Engineer: The target is the CRISPR-associated endoribonuclease Cas2 from Epsilonproteobacteria, and the binder is a nanobody, numbered sequentially along its chain.

Target: MKLHDYIICYDISDKKRLVKISKLLEKTAARIQYSIYFYPKVAKECIDDLVEKLNKLINQEEDDIRIYKIDIKNSIHLKSGIDLQNPFVI

Starting nanobody: EVQLVESGGGVVQPGGSLRLSCAASGFTSNPLVMLWYRQAAGIERELIASIDIFGSADYVDSVKGRFTISRDNSENTMYLQMNSLRAEDTGLYYCAAATFDARRGELYEYWGQGTLVTVSS

The two are predicted to dock like this:
């Protein structure tokens, strides 16, 4: 079994769908920017299950979700993090 | 501060069952993923099962259908139910967990000390 680290990026046109998608991702992954989540150490069944759930929530003509494998330990983070717990961030 | 403590290992006959537990303490929030590894003598530690915070699980082929991983987020405890045990399942079983600090951009991995499972005739 191989584990991968993923970034999940989204651009969702509808406010109600956006809230549903962000609530799903909040439970599964760590929010790192306003529309970007980090999902670490993910096995095949876990990522396939997430993709299935997201497909049920999106509008195929309007919404854009991209999931990228990354190498977190060779990535660069400039340390000025945003407080994502602010209620204006939805 | 963060500790993972395995329990439930022991000696069992082939075809028998054991239930391993991993008690997690010191986490400020539930880990994003929890994992079971095993190490047989003279072999590198191998990942055998994973479970995410929703309870979605994955397994290596050698244990699929015999082992079941689960987690209780309210108790911050993970389990491995091992059925139909075989001699080749003998080894030291470790739990592991991962958290991510979004402000620092850092992935933290935590390991237990292991619990021994011996399957012998």
């Amino acid at each position: 079994m191989k584990l991968h680290d993923y970034i999940i990026c989204y651009d969702i046109s509808d406010k109600k769908r956006l809230v549903k998608i962000s609530k799903l991702l909040e439970k599964t992954a760590a929010r790192i920017q306003y529309s970007i989540y980090f999902y670490p150490k993910v096995a095949k069944e876990c990522i396939d299950d997430l993709v299935e759930k997201l497909n049920k929530l999106i509008n195929q003509e309007e919404d854009d979700i991209r999931i990228y494998k990354i190498d977190i330990k060779n990535s660069i983070h400039l340390k000025s993090g945003i407080d994502l717990q602010n209620p204006f961030v939805i | 501060e963060v500790q993972l403590v395995e329990s439930g290992g022991g000696v069992v006959q082939p075809g028998g069952s054991l239930r391993l537990s991993c008690a997690a303490s010191g986490f400020t929030s539930n880990p994003l993923v929890m994992l079971w590894y095993r190490q047989a003598a003279g072999i590198e530690r191998e990942l055998i099962a994973s479970i995410d915070i929703f309870g979605s699980a994955d397994y290596v082929d050698s244990v699929k259908g015999r082992f079941t991983i689960s987690r209780d987020n309210s108790e911050n405890t993970m389990y491995l139910q091992m059925n139909s045990l075989r001699a080749e399942d003998t080894g030291l079983y470790y739990c592991a967990a991962a958290t991510f600090d979004a402000r620092r951009g850092e992935l933290y991995e935590y390991w237990g000390q292991g619990t021994l499972v011996t399957v012998s005739s």

Where is the site?

Analyst: It spans the target's helical residues around Thr28 and Cys46, strand residues including Ile32, Phe38 and Lys41, and loop residues such as Met1, Ile72 and His77. All structures and outcomes here are computed predictions, untested by experiment.

Engineer: The starting nanobody has no reliable pose, so its contacts are unknown. What do the mutations S56R in CDR2 and F100W and G105H in CDR3 do to binding?

Analyst: Together they impair predicted binding. The pose stays uncertain, leaving no contacts to explain why.

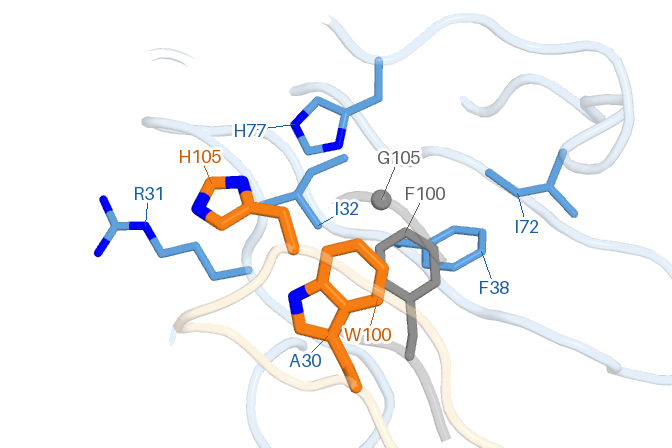
F100W and G105H near target Ile32, Phe38 and His77, with old side chains gray, new ones orange and target residues blue. Throughout, dashed lines are the polar contacts of just the one model drawn; some don't hold up in repeat predictions, and the text doesn't count them.

Engineer: Is combining L32D, D58G and L107F, one in each CDR, a downgrade from the start?

Analyst: Yes, a predicted downgrade, again without a pose to interpret. The start remains the working design.

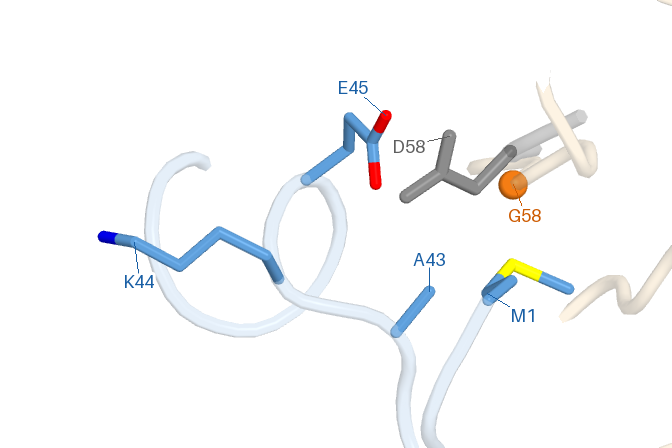
D58G beside target Met1, Ala43 and Glu45.

Engineer: Briefly, how do F54G and D58Y in CDR2, with F100Y, change binding?

Analyst: They greatly boost predicted binding, and this becomes the working design. A defined pose appears: Gly54 forms a backbone-to-backbone hydrogen bond with target Lys27, Tyr58 rests against target Met1, Ala43 and Glu45, and Tyr100 meets target Ile32 and Phe38. This comparison alone cannot divide the credit.

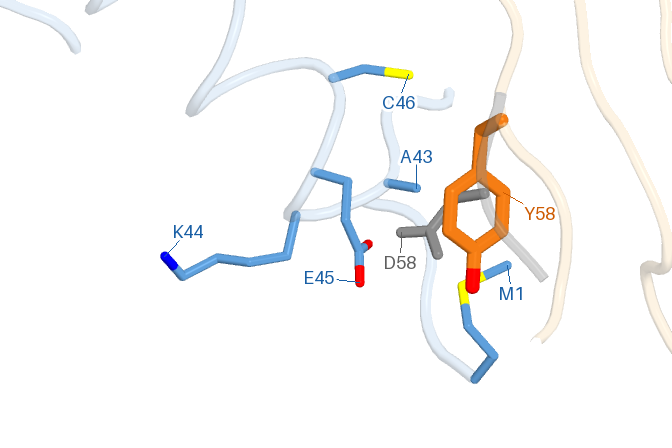
D58Y with target Met1, Ala43, Glu45 and Cys46.

Engineer: What would you expect from Y100F, which removes the hydroxyl from the ring against target Ile32 and Phe38?

Analyst: Probably no real change, so Tyr100 stays. Phenylalanine keeps both contacts and adds target Ile72, suggesting that the ring matters more than the hydroxyl on this hydrophobic patch.

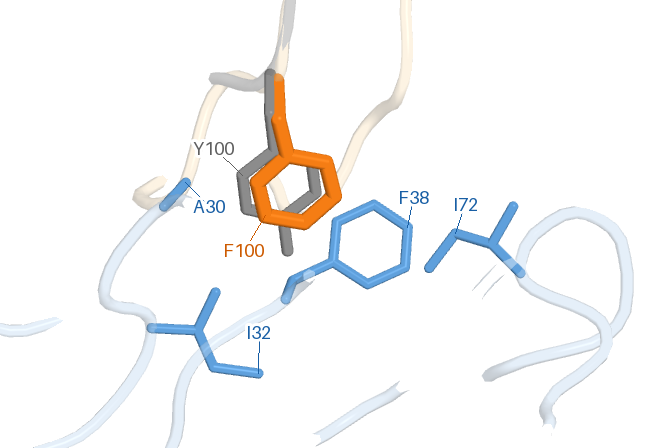
Y100F among target Ala30, Ile32, Phe38 and Ile72.

Engineer: Binder Val33 in CDR1 touches target Lys41, while binder Asp52 and Gly54 hydrogen-bond to target Tyr39 and Lys27. Should the combination V33P, D52T and G54R be avoided?

Analyst: Yes, predicted binding drops. Pro33 still touches target Lys41, and Thr52 meets target Cys46. Arg54 lies against target Leu24, Lys27 and Thr28, close to target Lys53. Repulsion between positive charges may contribute, though no mutation is isolated.

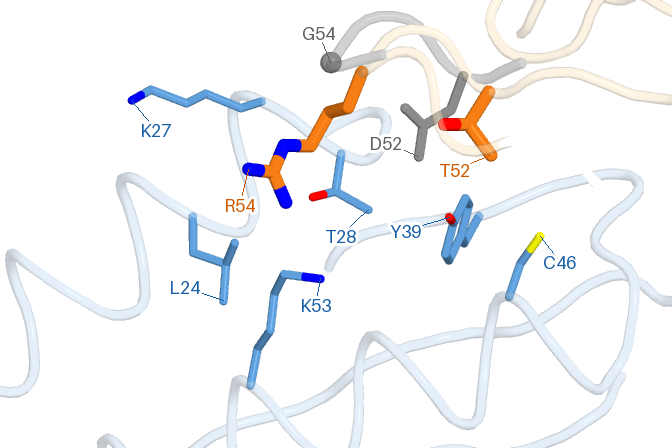
G54R and D52T near target Lys27, Thr28, Cys46 and Lys53.

Engineer: Explain what G54L alone does, replacing the glycine bonded to target Lys27.

Analyst: It severely impairs modelled binding. Leucine touches target Lys27 and Thr28, but the backbone bond disappears, and binder Leu32 and Ile53 lose target Ala30 and Thr28, respectively. A bulky side chain probably keeps the loop from sitting close.

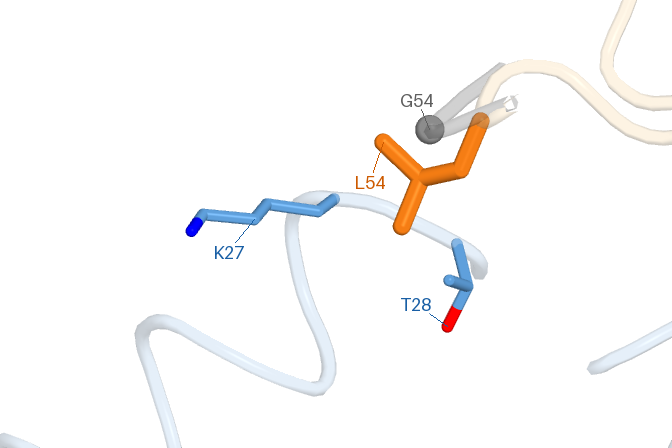
G54L beside target Lys27 and Thr28.

Engineer: Arg104 in CDR3 has a backbone hydrogen bond to target His77. Is R104A a step down from the working design?

Analyst: No, the prediction is essentially a lateral move, and Arg104 stays. Alanine makes the same bond, so the long side chain seems dispensable.

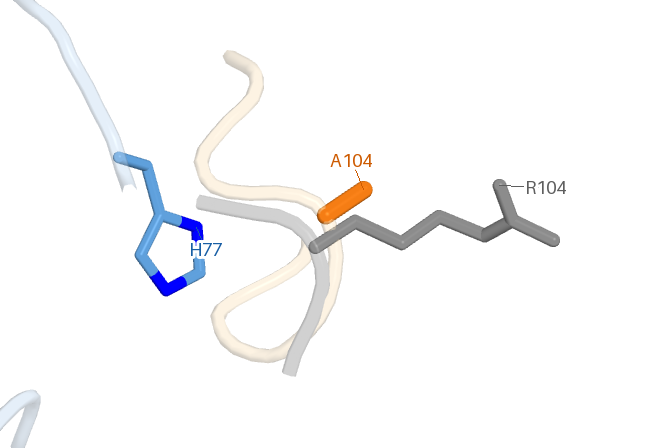
R104A next to target His77.

Engineer: Leu107 in CDR3 sits against target Pro40 and Ile72. How does L107F change binding?

Analyst: It erodes predicted binding. The ring keeps target Ile72 but trades Pro40 for Ile32 and Phe38. Binder Tyr100 already occupies that patch, so the rings may compete.

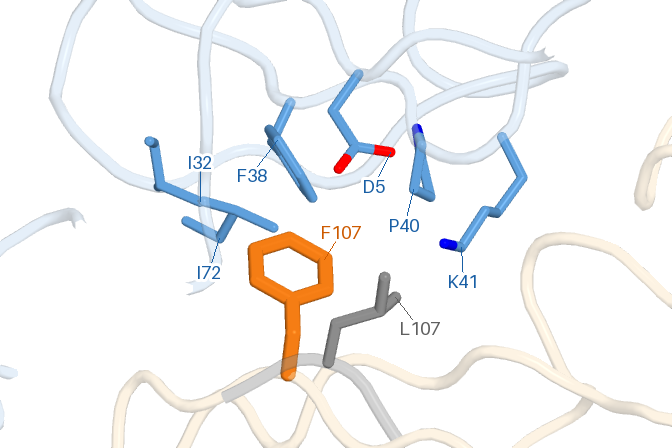
L107F among target Ile32, Phe38, Pro40 and Ile72.

Engineer: What do you expect from I53E, G105W and L107M together? The original residues contact target Thr28, His77, and Pro40 with Ile72, respectively.

Analyst: Much weaker binding is expected, and the nanobody can no longer be placed reliably. A new charge at a packing position or extra bulk in CDR3 could be responsible, but there are no contacts to tell.

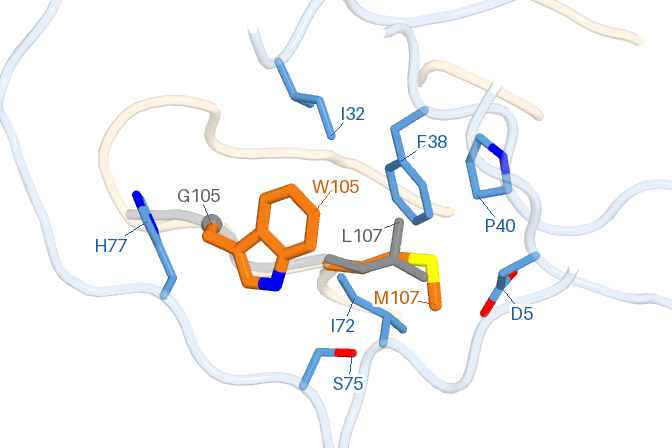
L107M and G105W near target Pro40, Ile72 and His77.

Engineer: Arg103 in CDR3 only grazes the target around His77 to Asp83. Should R103V be avoided?

Analyst: Not necessarily; it is predicted to be neutral. Val103 makes a backbone hydrogen bond to target His77 without evident benefit, and Arg103 stays.

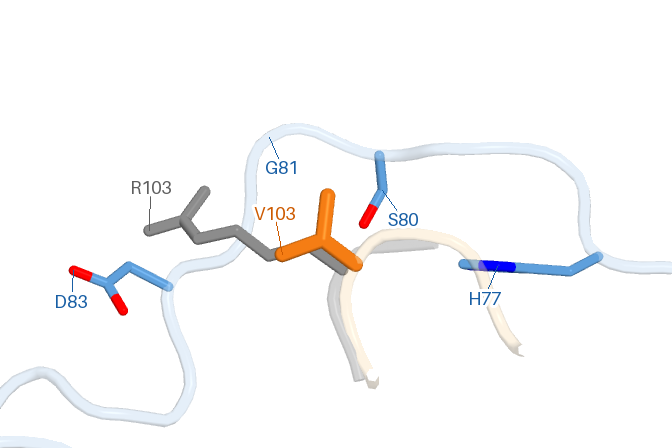
R103V with target His77, Ser80, Gly81 and Asp83.

Engineer: What do D52T, L107I and E109D do together? Binder Asp52 bonds to target Tyr39, Leu107 touches target Pro40 and Ile72, and Glu109 in CDR3 both packs and forms a salt bridge with target Lys41.

Analyst: They impair computed binding. Thr52 bonds to the backbone of target Lys27 and touches Thr28, while Ile107 adds target Phe38. Asp109 keeps the salt bridge but loses the packing, and framework Leu47 leaves target Met1. Those losses may outweigh the gains.

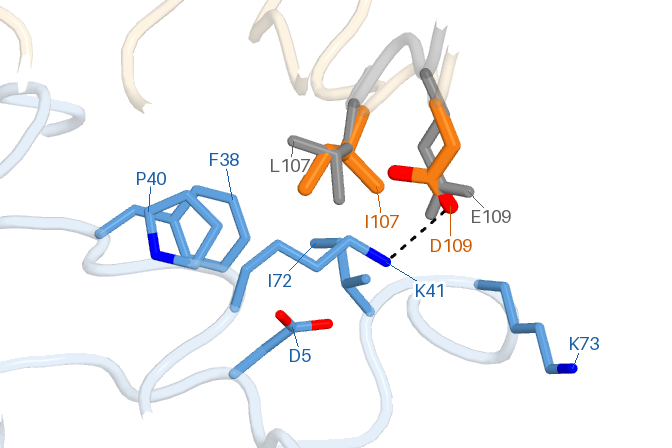
L107I and E109D near target Phe38, Pro40, Lys41 and Ile72.

Engineer: Is D52T alone a downgrade from the aspartate bonded to target Tyr39?

Analyst: No, it is predicted to be about level, and is not adopted. Packing against target Thr28 and Tyr39 apparently offsets the lost hydrogen bond. The earlier drops involving D52T therefore probably depend on its companions.

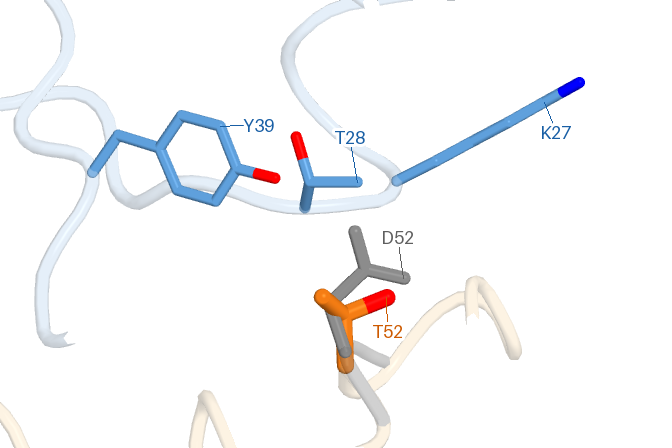
D52T beside target Lys27, Thr28 and Tyr39.

Engineer: Leu32 in CDR1 touches target Ala30 and Pro40, and the backbones of binder Arg104 and Gly105 bond to target His77. How do L32I, R104Y and G105F change binding?

Analyst: They erode it in the model. Ile32 adds target Ala29, Tyr104 only brushes the target, and Phe105 meets target Ile32, Ile72, Ser75 and His77. Both backbone bonds vanish, as does binder Ile53's contact with target Thr28, which may cost more than the new packing returns.

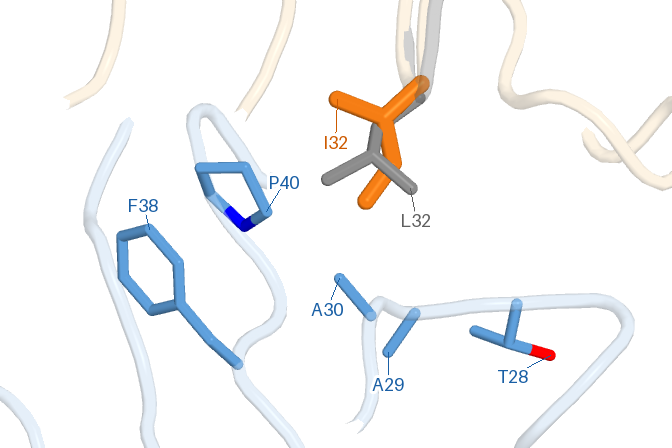
L32I among target Ala29, Ala30 and Pro40.

Engineer: Ile53 in CDR2 rests on target Thr28. What would you expect I53M to do to binding strength?

Analyst: It is predicted to strengthen it, and Met53 joins the working design. Methionine reaches target Lys27 as well as Thr28, while binder Asp52 and Ala98 gain packing with target Tyr39 and Lys41. A flexible, unbranched chain may settle more easily against the helix.

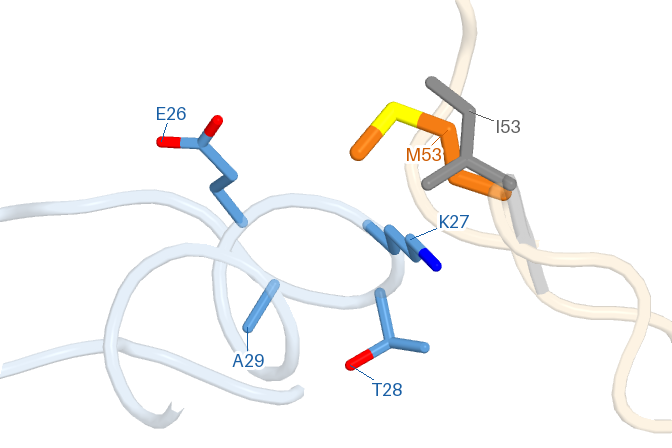
I53M with target Glu26, Lys27, Thr28 and Ala29.

Engineer: Binder Tyr58 lies against target Met1, Ala43 and Glu45. Should Y58F be avoided?

Analyst: Not necessarily; predicted binding is about the same. Phenylalanine keeps those contacts, so the ring seems to do the work in this pose. Tyr58 stays.

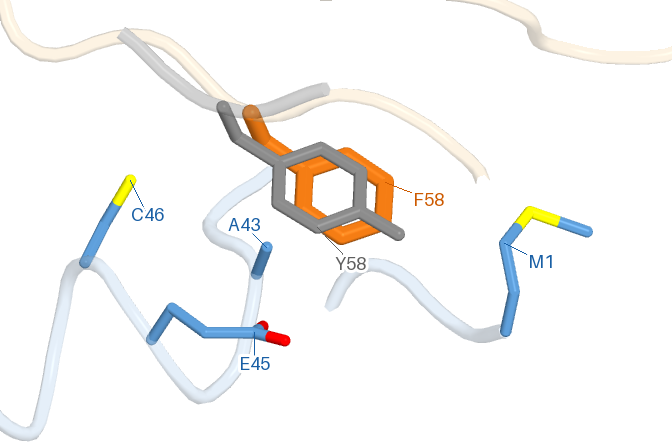
Y58F beside target Met1, Ala43, Glu45 and Cys46.

Engineer: Binder Asp52 now both touches and hydrogen-bonds to target Tyr39. Explain what D52I does.

Analyst: It enhances predicted binding and is carried forward. Ile52 nestles against target Thr28 and Cys46. Binder Leu35 gains target Leu3, and Tyr58 gains target Cys46 and a hydrogen bond to target Asp49. In exchange, Gly54 loses its backbone bond, and binder Val33 and Ala98 leave target Lys41. A fully nonpolar side chain seems to suit this spot better than aspartate or threonine.

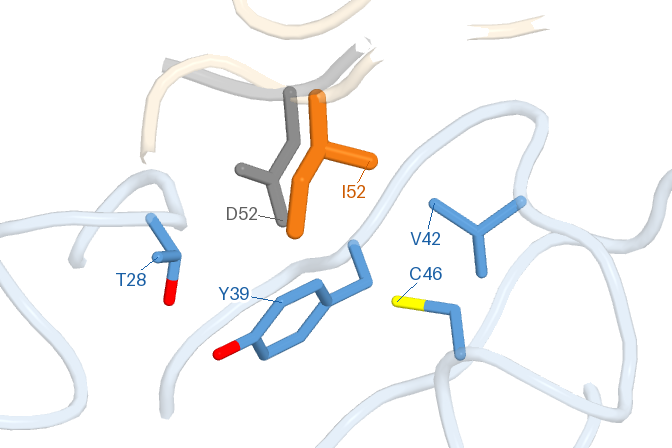
D52I among target Thr28, Tyr39, Val42 and Cys46.

Engineer: Binder Met53 now touches target Thr28, Gly54 skims target Lys27 and Thr28, and Tyr58 contacts target Ala43, Glu45, Cys46 and Asp49. Is the design with M53I, G54K and Y58D a downgrade?

Analyst: Yes, a large predicted downgrade. Ile53 keeps target Thr28 and Lys54 meets target Lys27, but Asp58 sits near the negative target Glu45, and binder Ile52 loses target Cys46. Repulsion and bulk at position 54 could both contribute.

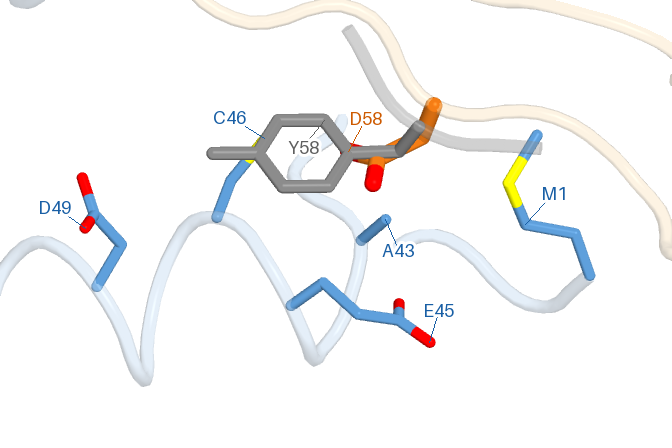
Y58D near target Met1, Ala43, Glu45 and Asp49.

Engineer: How does Y58D alone change binding, replacing that same ring and its bond to target Asp49?

Analyst: It sharply erodes predicted binding. Asp58 touches target Met1, Ala43 and Glu45 and bonds to the backbone of target Cys46, but the Asp49 bond is gone. Binder Leu35 and Leu107 also lose target Leu3 and Lys41. Swapping a broad ring for a negative charge beside Glu45 is the likely cause.

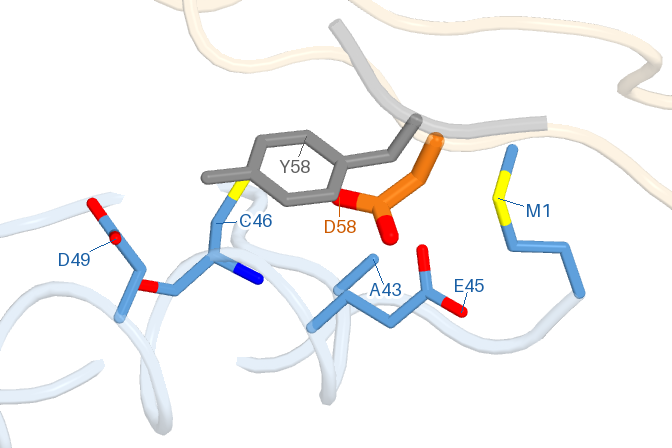
Y58D with target Ala43, Glu45, Cys46 and Asp49.

Engineer: Which design ranks best overall?

Analyst: The one carrying D52I, I53M, F54G, D58Y and F100Y. It has a confidently modelled interface and is predicted to bind far better than the start.

Its sequence: EVQLVESGGGVVQPGGSLRLSCAASGFTSNPLVMLWYRQAAGIERELIASIIMGGSAYYVDSVKGRFTISRDNSENTMYLQMNSLRAEDTGLYYCAAATYDARRGELYEYWGQGTLVTVSS

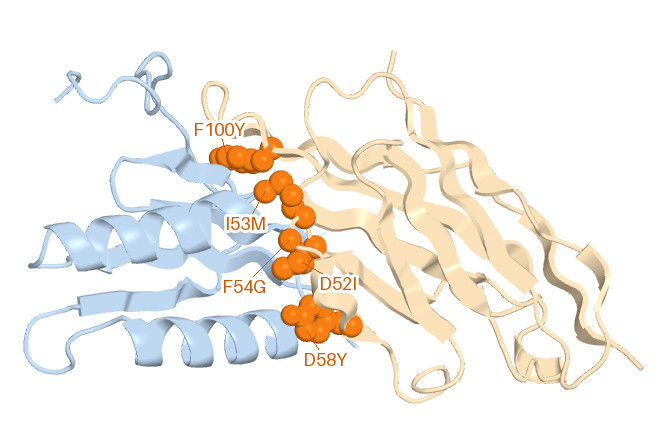
The whole final complex, with the target pale blue, the binder pale orange and side chains that differ from the start as orange spheres.

Engineer: What does this target want from a binder?

Analyst: In CDR2, the predictions favor nonpolar Ile52 against target Thr28 and Cys46, flexible Met53 on Thr28, tiny Gly54, and an aromatic ring at 58 over target Ala43, Glu45 and Cys46.

In CDR3, they favor tyrosine or phenylalanine at 100 on target Ile32 and Phe38, and leucine over phenylalanine at 107 by target Pro40. The best design also keeps Glu109 paired with target Lys41 and backbone bonds from 104 and 105 to target His77, while the arginines at 103 and 104 each appear replaceable. Binder Leu32, Leu35, Leu47 and Val60 add hydrophobic packing.

The predictions argue most clearly against aspartate at 58 and bulk at 54. Large rings at 105 also fare poorly, though they appear only alongside other mutations.